Biochemist: Let's begin with the surface the binder covers. The target is a DUF1285 domain-containing protein from Caulobacteraceae, and the binder is a nanobody. The covered surface is pieced together from helices, strands and loops, mixing greasy side chains with several basic ones. Residues are numbered sequentially along each chain as shown.
Target sequence: MTDQTSNGGLSAVAKAANQAAIQAPGRGLPPVHLWNPEHCGDIDIVIRRDGVWMHEGSPIGRKELVRLFSTVLRKDPDGYHLVTPVEKLKIAVEDL
Starting nanobody: EVQLVESGGGLVQAGGSLRLSCVASGITFFYLNTAWYRQPPGNERDWVATIDSGDPDYADSVKGRFTVSRDNAKNTLYLQMNSLEPEDTATYYCWDNVNGIWGQGTLVTVSS

Predicted complex (target, then binder):
Amino acid sequence: MTDQTSNGGLSAVAKAANQAAIQAPGRGLPPVHLWNPEHCGDIDIVIRRDGVWMHEGSPIGRKELVRLFSTVLRKDPDGYHLVTPVEKLKIAVEDL
Amino acid sequence: EVQLVESGGGLVQAGGSLRLSCVASGITFFYLNTAWYRQPPGNERDWVATIDSGDPDYADSVKGRFTVSRDNAKNTLYLQMNSLEPEDTATYYCWDNVNGIWGQGTLVTVSS
């Protein structure tokens, strides 16, 4: 992890989320509640109580990335995830 | 405990205006991934507008007439509807995509 592209995890998730947003059926928001992907994992993203998204301990400063990730955010009984047709990645969200 | 409550609907004459509210409780980040939908009588729910962390998006049929806004301190979304037409008659719903929940809806009737 030696350059500005070393956030490869965010790049891969952003690509998947962008594809999911483009493929949203009908009009409106991506149908994240219809997706049940087989691949499950975790990503070191924390949404702080003040609404700031953190990745590996640093703020995600790019508003367009935060906006994109917000479109695929889903709350399941076991917590919050970023969900696309191909994968579901658990994240952390600080309590109110 | 998670709840969305719409209000502000009613009967209005064509050309009039209404402002709808959607108050959320028990929802973190209500403003990040929400939308307004409407269901005309006997029809399916149609998308009206999306509110996220960026600029709002609108359906073509309401652009220039409807404006969304939010008050994060009150955990409330608004839909300002101007230049109303009879075709805008519908039950209007607030949708939280993160939690997958609808409000109960508020009826808007536009008479000629």
How does the starting design sit there?

Structural biologist: All three CDRs take part. In CDR1, Phe29 rests on the target's Ile47, Gly51 and Val93, while Asn33 reaches Leu29, Ser70 and Thr71. In CDR2, Asp52 forms a salt bridge with the target's Arg67. In CDR3, Asn97 touches the target's Leu29, Val98 lies over Leu73, Arg74 and Tyr80, and the backbones of Val98 and the target's Lys75 hydrogen-bond. Everything here, structures and binding effects alike, is computed from models and has not been tested in the lab.

Biochemist: Take Gly100, near the end of CDR3. What does tyrosine in place of Gly100 do?

Structural biologist: That swap is predicted to diminish binding greatly, so the starting design remains the current lead. Gly100 has no side chain, and its backbone hydrogen-bonds to the target's His33. With tyrosine the model finds no placement it can trust, so there are no new contacts to read. Perhaps the bulky ring simply lacks room.

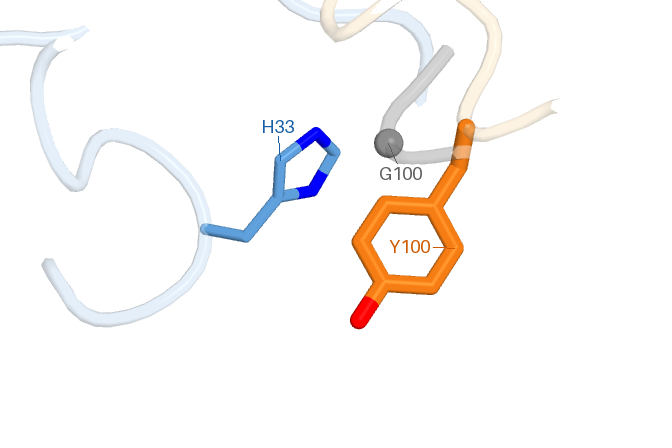
Tyrosine (orange) in place of Gly100 (gray), with the target's His33 in blue. Throughout, dashed lines are the polar contacts of just the one model drawn; some don't hold up in repeat predictions, and the text doesn't count them.

Biochemist: And a smaller, polar side chain there, asparagine in place of Gly100?

Structural biologist: Binding is predicted to diminish, though less drastically, and the candidate is dropped. Asn100 lies against the target's His33, but the backbone hydrogen bond to that residue is gone. Elsewhere, Phe29 loses Ile47 and Val93, while the binder's Trp95 gains Leu29. The likely problem is again size: even a modest side chain seems to disturb a spot that suits glycine.

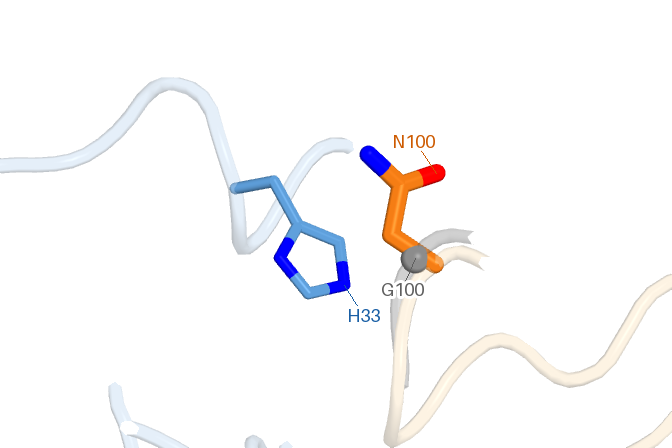
Close-up of asparagine in place of Gly100, with the target's His33 drawn.

Biochemist: Now CDR2. What about serine in place of Asp52?

Structural biologist: No real change in binding is predicted, and the current lead stays as it is. Asp52 pairs its negative charge with the target's Arg67. Serine has no charge to offer and hardly reaches that arginine, and Asn33 also loses its contact with Ser70. Since the loss costs so little, this salt bridge probably contributes little to the predicted binding.

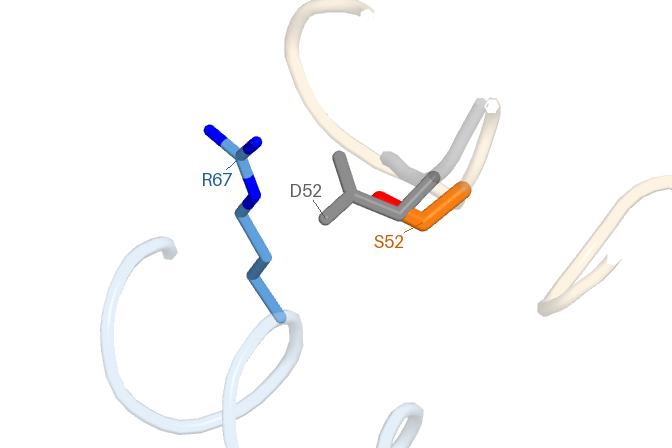
Close-up of serine in place of Asp52, with the target's Arg67 drawn.

Biochemist: Back to CDR3, with valine in place of Asn97.

Structural biologist: This one is predicted to diminish binding severely, and it is not kept. Asn97 touches the target's Leu29, its side chain hydrogen-bonds to the backbone of Pro30, and its own backbone hydrogen-bonds to His33. The valine model has no reliable pose, so its contacts can't be compared. One plausible reason is that valine's side chain cannot hydrogen-bond at all.

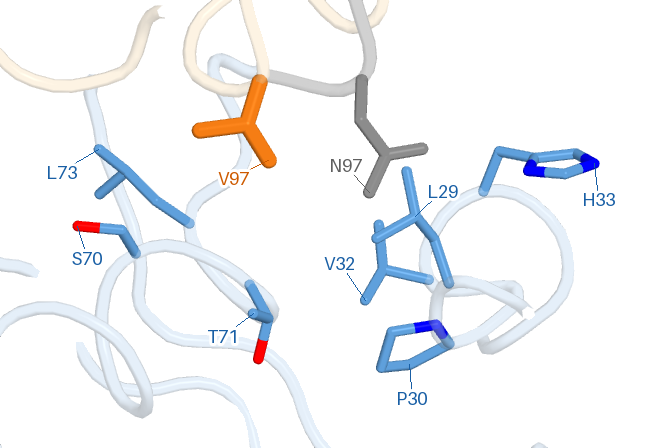
Close-up of valine in place of Asn97, with the target's Leu29, Pro30, Val32, His33, Ser70, Thr71 and Leu73 drawn.

Biochemist: Does the same exchange in CDR1, valine in place of Asn33, behave similarly?

Structural biologist: Predicted binding stays about level, so the current lead is unchanged. The Asn33 side chain hydrogen-bonds to the backbone of the target's Ser70 and Thr71. Valine gives that up but still touches Leu29 and Ser70. The whole pose shifts too: Phe29 leaves Ile47 and Val93, while Phe30 moves onto Asp50 and Gly51, and Tyr31 onto Val93. The new greasy contacts may offset the lost hydrogen bonds.

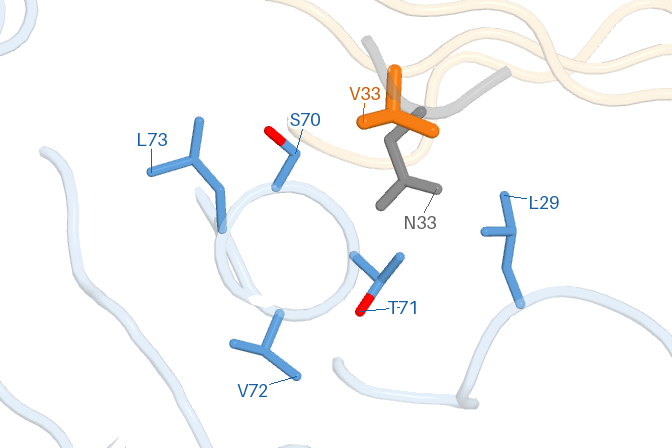
Close-up of valine in place of Asn33, with the target's Leu29, Ser70, Thr71, Val72 and Leu73 drawn.

Biochemist: Also in CDR1, consider aspartate in place of Phe29.

Structural biologist: Here the swap is predicted to boost binding by a wide margin, and this candidate becomes the current lead. Phe29 rests on Ile47, Gly51 and Val93. Asp29 instead forms a salt bridge with the target's Lys75 and both hydrogen-bonds to and packs against Tyr80. Opposite charges offer a natural reason. The rest of the interface adjusts: the binder's Asp57 gains a salt bridge with the target's Arg27, though the binder's Lys63 now sits near that same positive charge. Asp52 trades Arg67 for Ser70, and Asn33 leaves Leu29.

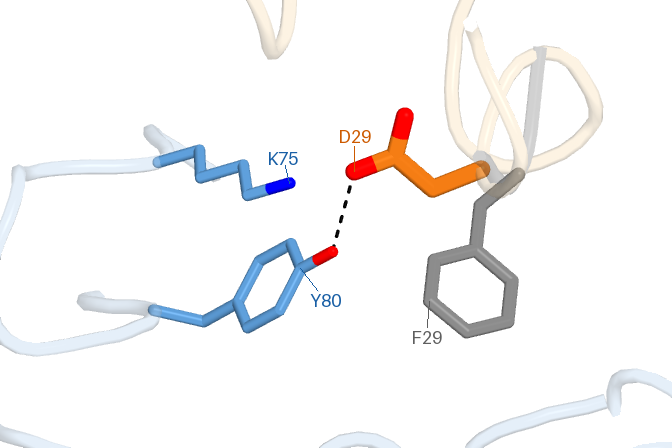
Close-up of aspartate in place of Phe29, the old binder laid onto the new pose, with the target's Lys75 and Tyr80 drawn.

Biochemist: With Asp29 in place, what happens with leucine in place of Gly100?

Structural biologist: Binding is predicted to diminish sharply, so Gly100 stays. As with tyrosine, the model offers no dependable pose, and the glycine's backbone hydrogen bond to the target's His33 can't be traced in it. Leucine is greasy, asparagine polar and tyrosine aromatic, so what they share is having a side chain at all, and that may be what this position tolerates poorly.

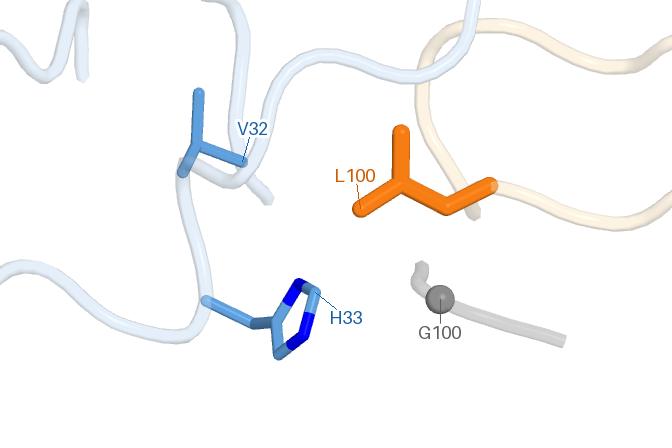
Close-up of leucine in place of Gly100, with the target's Val32 and His33 drawn.

Biochemist: Then position 97 again, this time histidine in place of Asn97.

Structural biologist: This candidate is predicted to boost binding, and it takes over as the current lead. In the pose with Asp29, the Asn97 side chain hydrogen-bonds to the backbone of the target's Thr71 rather than Pro30. Histidine keeps that bond, the backbone one to His33 and the contact with Leu29, and it adds packing on Val32 and Thr71. Asn33 and Asp52 also both gain hydrogen bonds to Ser70. Histidine probably suits the site because it is larger than asparagine yet still polar.

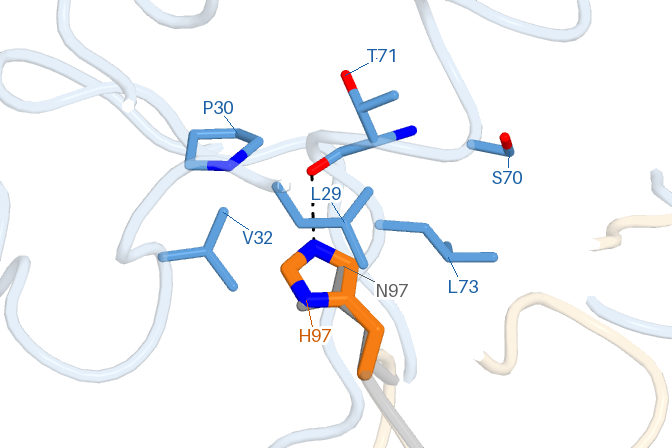
Close-up of histidine in place of Asn97, with the target's Leu29, Pro30, Val32, Ser70, Thr71 and Leu73 drawn.

Biochemist: Suppose that side chain becomes purely greasy, with leucine in place of His97?

Structural biologist: A large drop in binding is predicted, and His97 is retained. Leucine still touches the target's Leu29 and Thr71, and the backbone hydrogen bond to His33 survives. Missing are the side-chain hydrogen bond to Thr71's backbone and the packing on Val32. Asn33 also loses its hydrogen bond to Ser70, and Val98 its contact with Arg74. Together with the valine result, this suggests that position 97 needs a side chain able to hydrogen-bond.

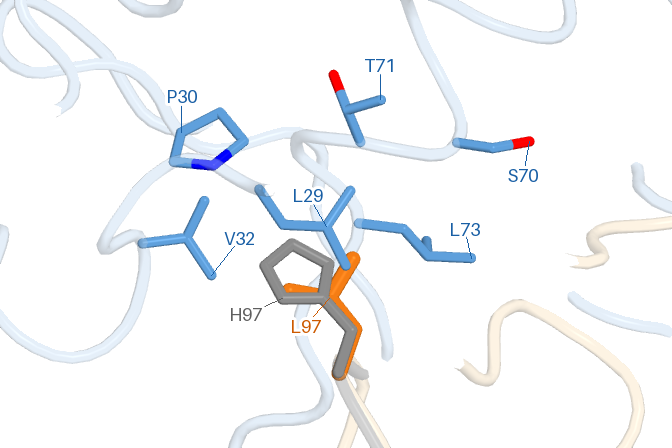
Close-up of leucine in place of His97, with the target's Leu29, Pro30, Val32, Ser70, Thr71 and Leu73 drawn.

Biochemist: Next, two swaps together: arginine in place of Tyr31 in CDR1, and methionine in place of Ser53 in CDR2.

Structural biologist: As a pair they are predicted to boost binding, and both are carried forward in the new current lead. Tyr31 only grazes the target's Arg48, Arg49, Val93 and Glu94, whereas Arg31 packs against Leu96. Met53 keeps Ser53's contact with Gly51 but loses its side-chain hydrogen bond to that residue's backbone. Leu32 also leaves Ile47, and Asp55 loses a salt bridge with the target's Lys63. These contacts don't account for the gain, and nothing shows which swap matters.

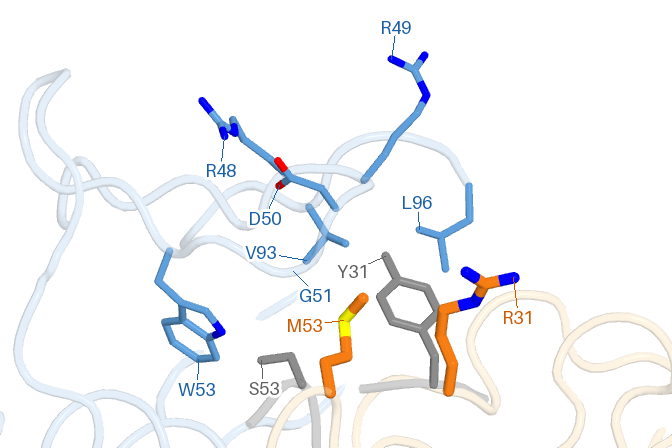
Close-up of arginine in place of Tyr31 and methionine in place of Ser53, with the target's Arg48, Arg49, Asp50, Gly51, Trp53, Val93 and Leu96 drawn.

Biochemist: What about glutamate in place of Asp55, in CDR2?

Structural biologist: Binding is predicted to hold steady, so Asp55 remains. Asp55 makes only slight contact with the target's Arg67. In the glutamate model, the backbone at 55 hydrogen-bonds to Arg67, and Asp52 regains its salt bridge there. The acidic charge is the same in both versions, which may be why so little changes.

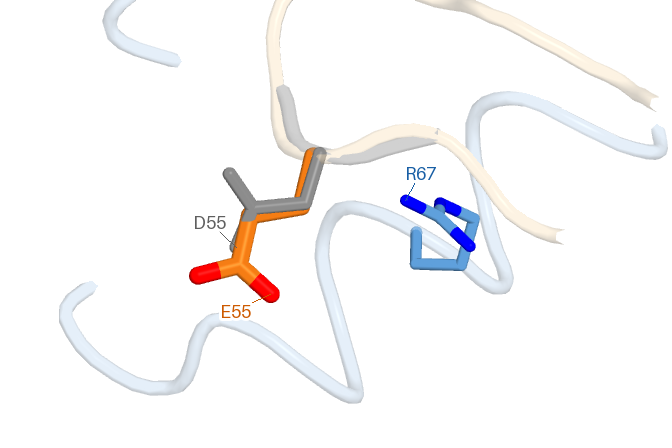
Close-up of glutamate in place of Asp55, with the target's Arg67 drawn.

Biochemist: And in CDR3, tyrosine in place of Trp95?

Structural biologist: The two are predicted to bind about equally well, and Trp95 stays. Tryptophan packs on the target's His33; tyrosine packs on Leu29 instead, while Thr50 gives up its own contact with Leu29. One aromatic ring seems able to stand in for the other.

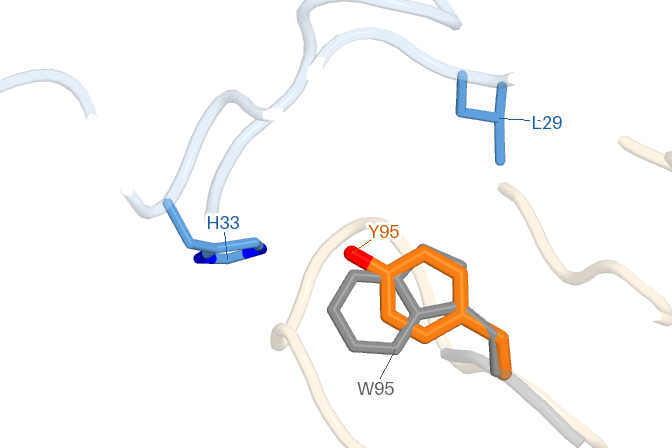
Close-up of tyrosine in place of Trp95, with the target's Leu29 and His33 drawn.

Biochemist: Val98 sits close to basic target residues. Would glutamate in place of Val98 exploit them?

Structural biologist: The swap is predicted to diminish binding heavily, so Val98 is kept. Valine packs on the target's Leu73, Arg74, Lys75 and Tyr80. Glutamate holds on only to Leu73, plus the backbone pairing with Lys75, and no salt bridge appears. Asn33 gains Leu29, but Asp52 loses Ser70. A charged side chain is probably a poor substitute for a greasy one packed this closely.

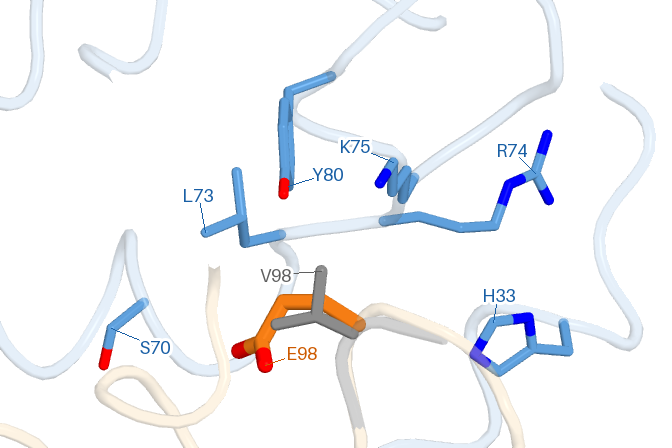
Close-up of glutamate in place of Val98, with the target's His33, Ser70, Leu73, Arg74, Lys75 and Tyr80 drawn.

Biochemist: Back to position 55, but without the charge: leucine in place of Asp55.

Structural biologist: No meaningful shift in binding is predicted, and Asp55 stays. The leucine model shows the same changes as the glutamate one: a hydrogen bond from the backbone at 55 to the target's Arg67, and a salt bridge from Asp52 to that arginine. Since a greasy side chain does as well as an acidic one, the side chain here probably matters little.

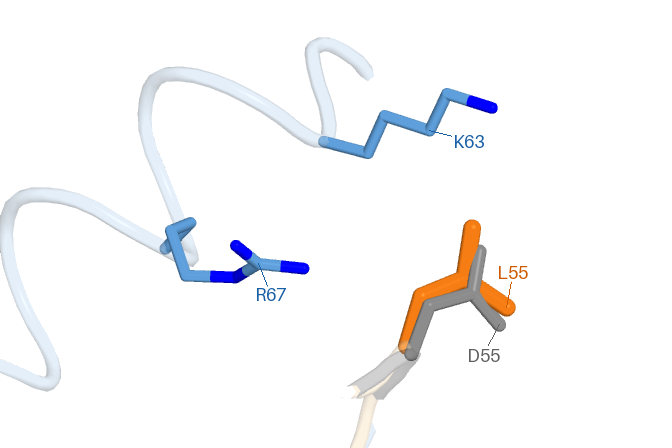
Close-up of leucine in place of Asp55, with the target's Lys63 and Arg67 drawn.

Biochemist: Another pair: glycine in place of Leu32 and arginine in place of Met53.

Structural biologist: Together they are predicted to diminish binding, and neither is kept. Leu32 packs on the target's Leu73, Tyr80 and Val93, and glycine holds none of these. Arg53 still packs on Gly51. Asp29 loses Lys75 and Tyr80 and moves to Leu96, Arg31 shifts onto Tyr80 and Val93, and Asp52 leaves Ser70. Losing leucine's greasy side chain may well contribute, but the swaps aren't separated, so the blame can't be assigned.

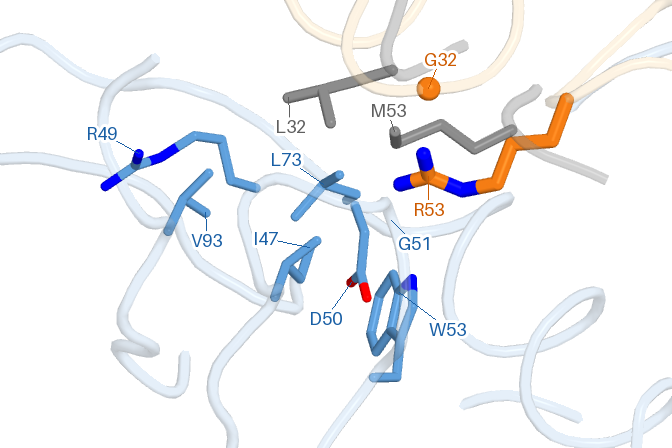
Close-up of glycine in place of Leu32 and arginine in place of Met53, with the target's Ile47, Arg49, Asp50, Gly51, Trp53, Leu73 and Val93 drawn.

Biochemist: In CDR3, how about glutamate in place of Asn99?

Structural biologist: Predicted binding is essentially unchanged, so Asn99 remains. Asn99 merely brushes the target's His33 and Lys75. Glutamate forms a salt bridge with Lys75, and Asp52 forms one with Arg67, yet neither brings a predicted gain. Perhaps Lys75 has little more to give, being already paired with Asp29.

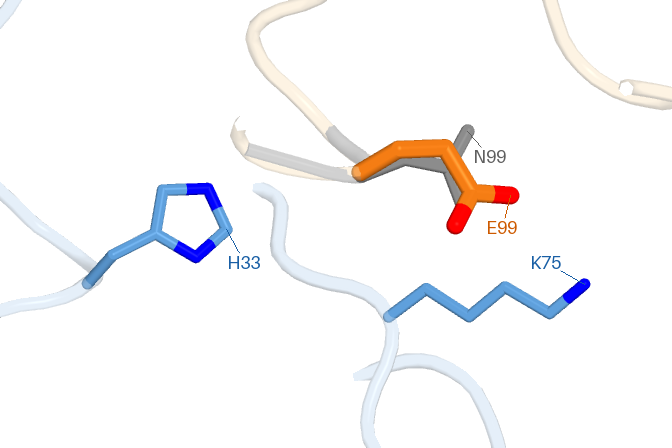
Close-up of glutamate in place of Asn99, with the target's His33 and Lys75 drawn.

Biochemist: Then how much rests on Asp29 itself? Try valine in place of Asp29.

Structural biologist: Binding is predicted to fall steeply, and Asp29 is kept. Valine finds no lasting contact with the target, so the salt bridge with Lys75 and the contacts with Tyr80 disappear. Leu32 also leaves Tyr80, Thr50 leaves Leu29 and Asp52 leaves Ser70. New side-chain hydrogen bonds, from Arg31 to the backbone of Arg49 and from His97 to that of Pro30, don't make up for it. Valine has no charge to offer Lys75, which fits the earlier gain from phenylalanine to aspartate.

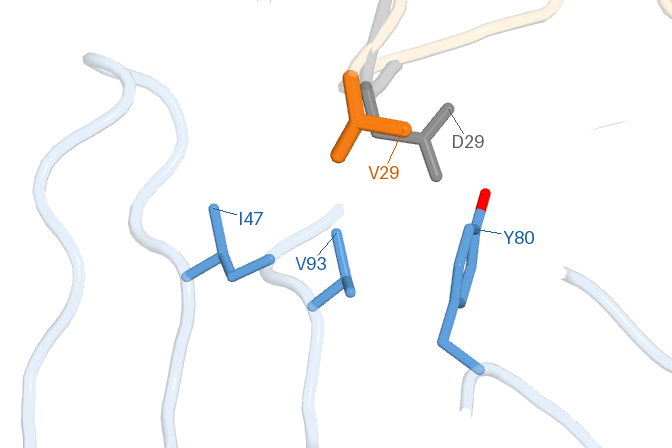
Close-up of valine in place of Asp29, the old binder laid onto the new pose, with the target's Ile47, Tyr80 and Val93 drawn.

Biochemist: And glutamine in place of Asp55?

Structural biologist: Once more, predicted binding barely moves, and the current lead stands. The backbone at 55 hydrogen-bonds to the target's Arg67, as it does with glutamate and leucine. Acidic, greasy and neutral polar side chains all come out alike, so position 55 seems indifferent to chemistry.

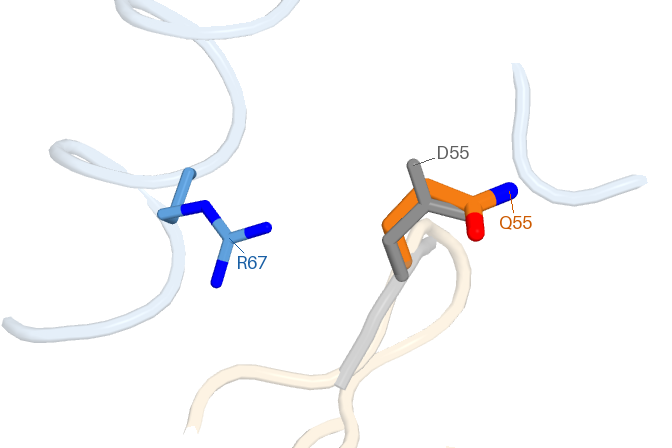
Close-up of glutamine in place of Asp55, with the target's Arg67 drawn.

Biochemist: So which design comes out best overall?

Structural biologist: The one carrying Asp29, Arg31, Met53 and His97, which is predicted to bind far better than the starting nanobody.
Best design: EVQLVESGGGLVQAGGSLRLSCVASGITDFRLNTAWYRQPPGNERDWVATIDMGDPDYADSVKGRFTVSRDNAKNTLYLQMNSLEPEDTATYYCWDHVNGIWGQGTLVTVSS

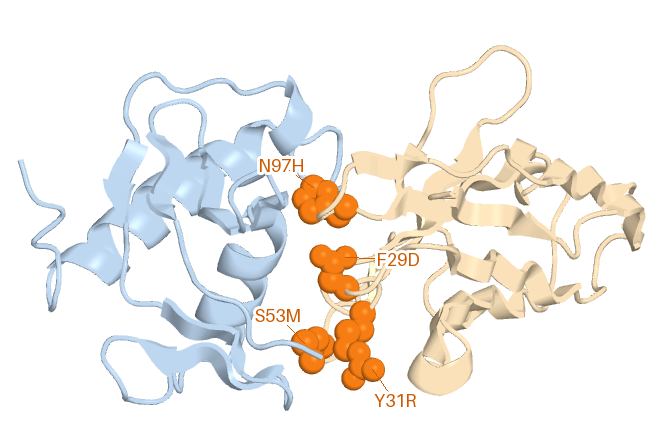
The whole complex, target in pale blue and binder in pale orange, with the side chains that differ from the start shown as orange spheres.

Biochemist: What does this target want from a binder, then?

Structural biologist: The predictions favor four anchor positions. Position 29 wants an acidic side chain facing the target's Lys75 and Tyr80; phenylalanine and valine both do much worse. Position 97 wants a polar side chain that can hydrogen-bond to the target's backbone, with histidine ahead of asparagine, and valine and leucine best avoided. Position 98 favors a compact greasy residue over Leu73 and Tyr80, though glutamate is the only alternative tried. Position 100 should stay glycine.

Biochemist: And the less certain positions?

Structural biologist: Arg31 and Met53 help as a pair, with their shares unknown. Leu32 looks worth keeping, but its removal was only modelled alongside another swap. Position 55 accepts anything tried, and single swaps at 33, 52, 95 and 99 change little, though those at 33 and 52 were judged only in the starting design. The wider lesson is that a new salt bridge is no guarantee: Asp29's appears valuable, while those at 52 and 99 hardly alter the prediction.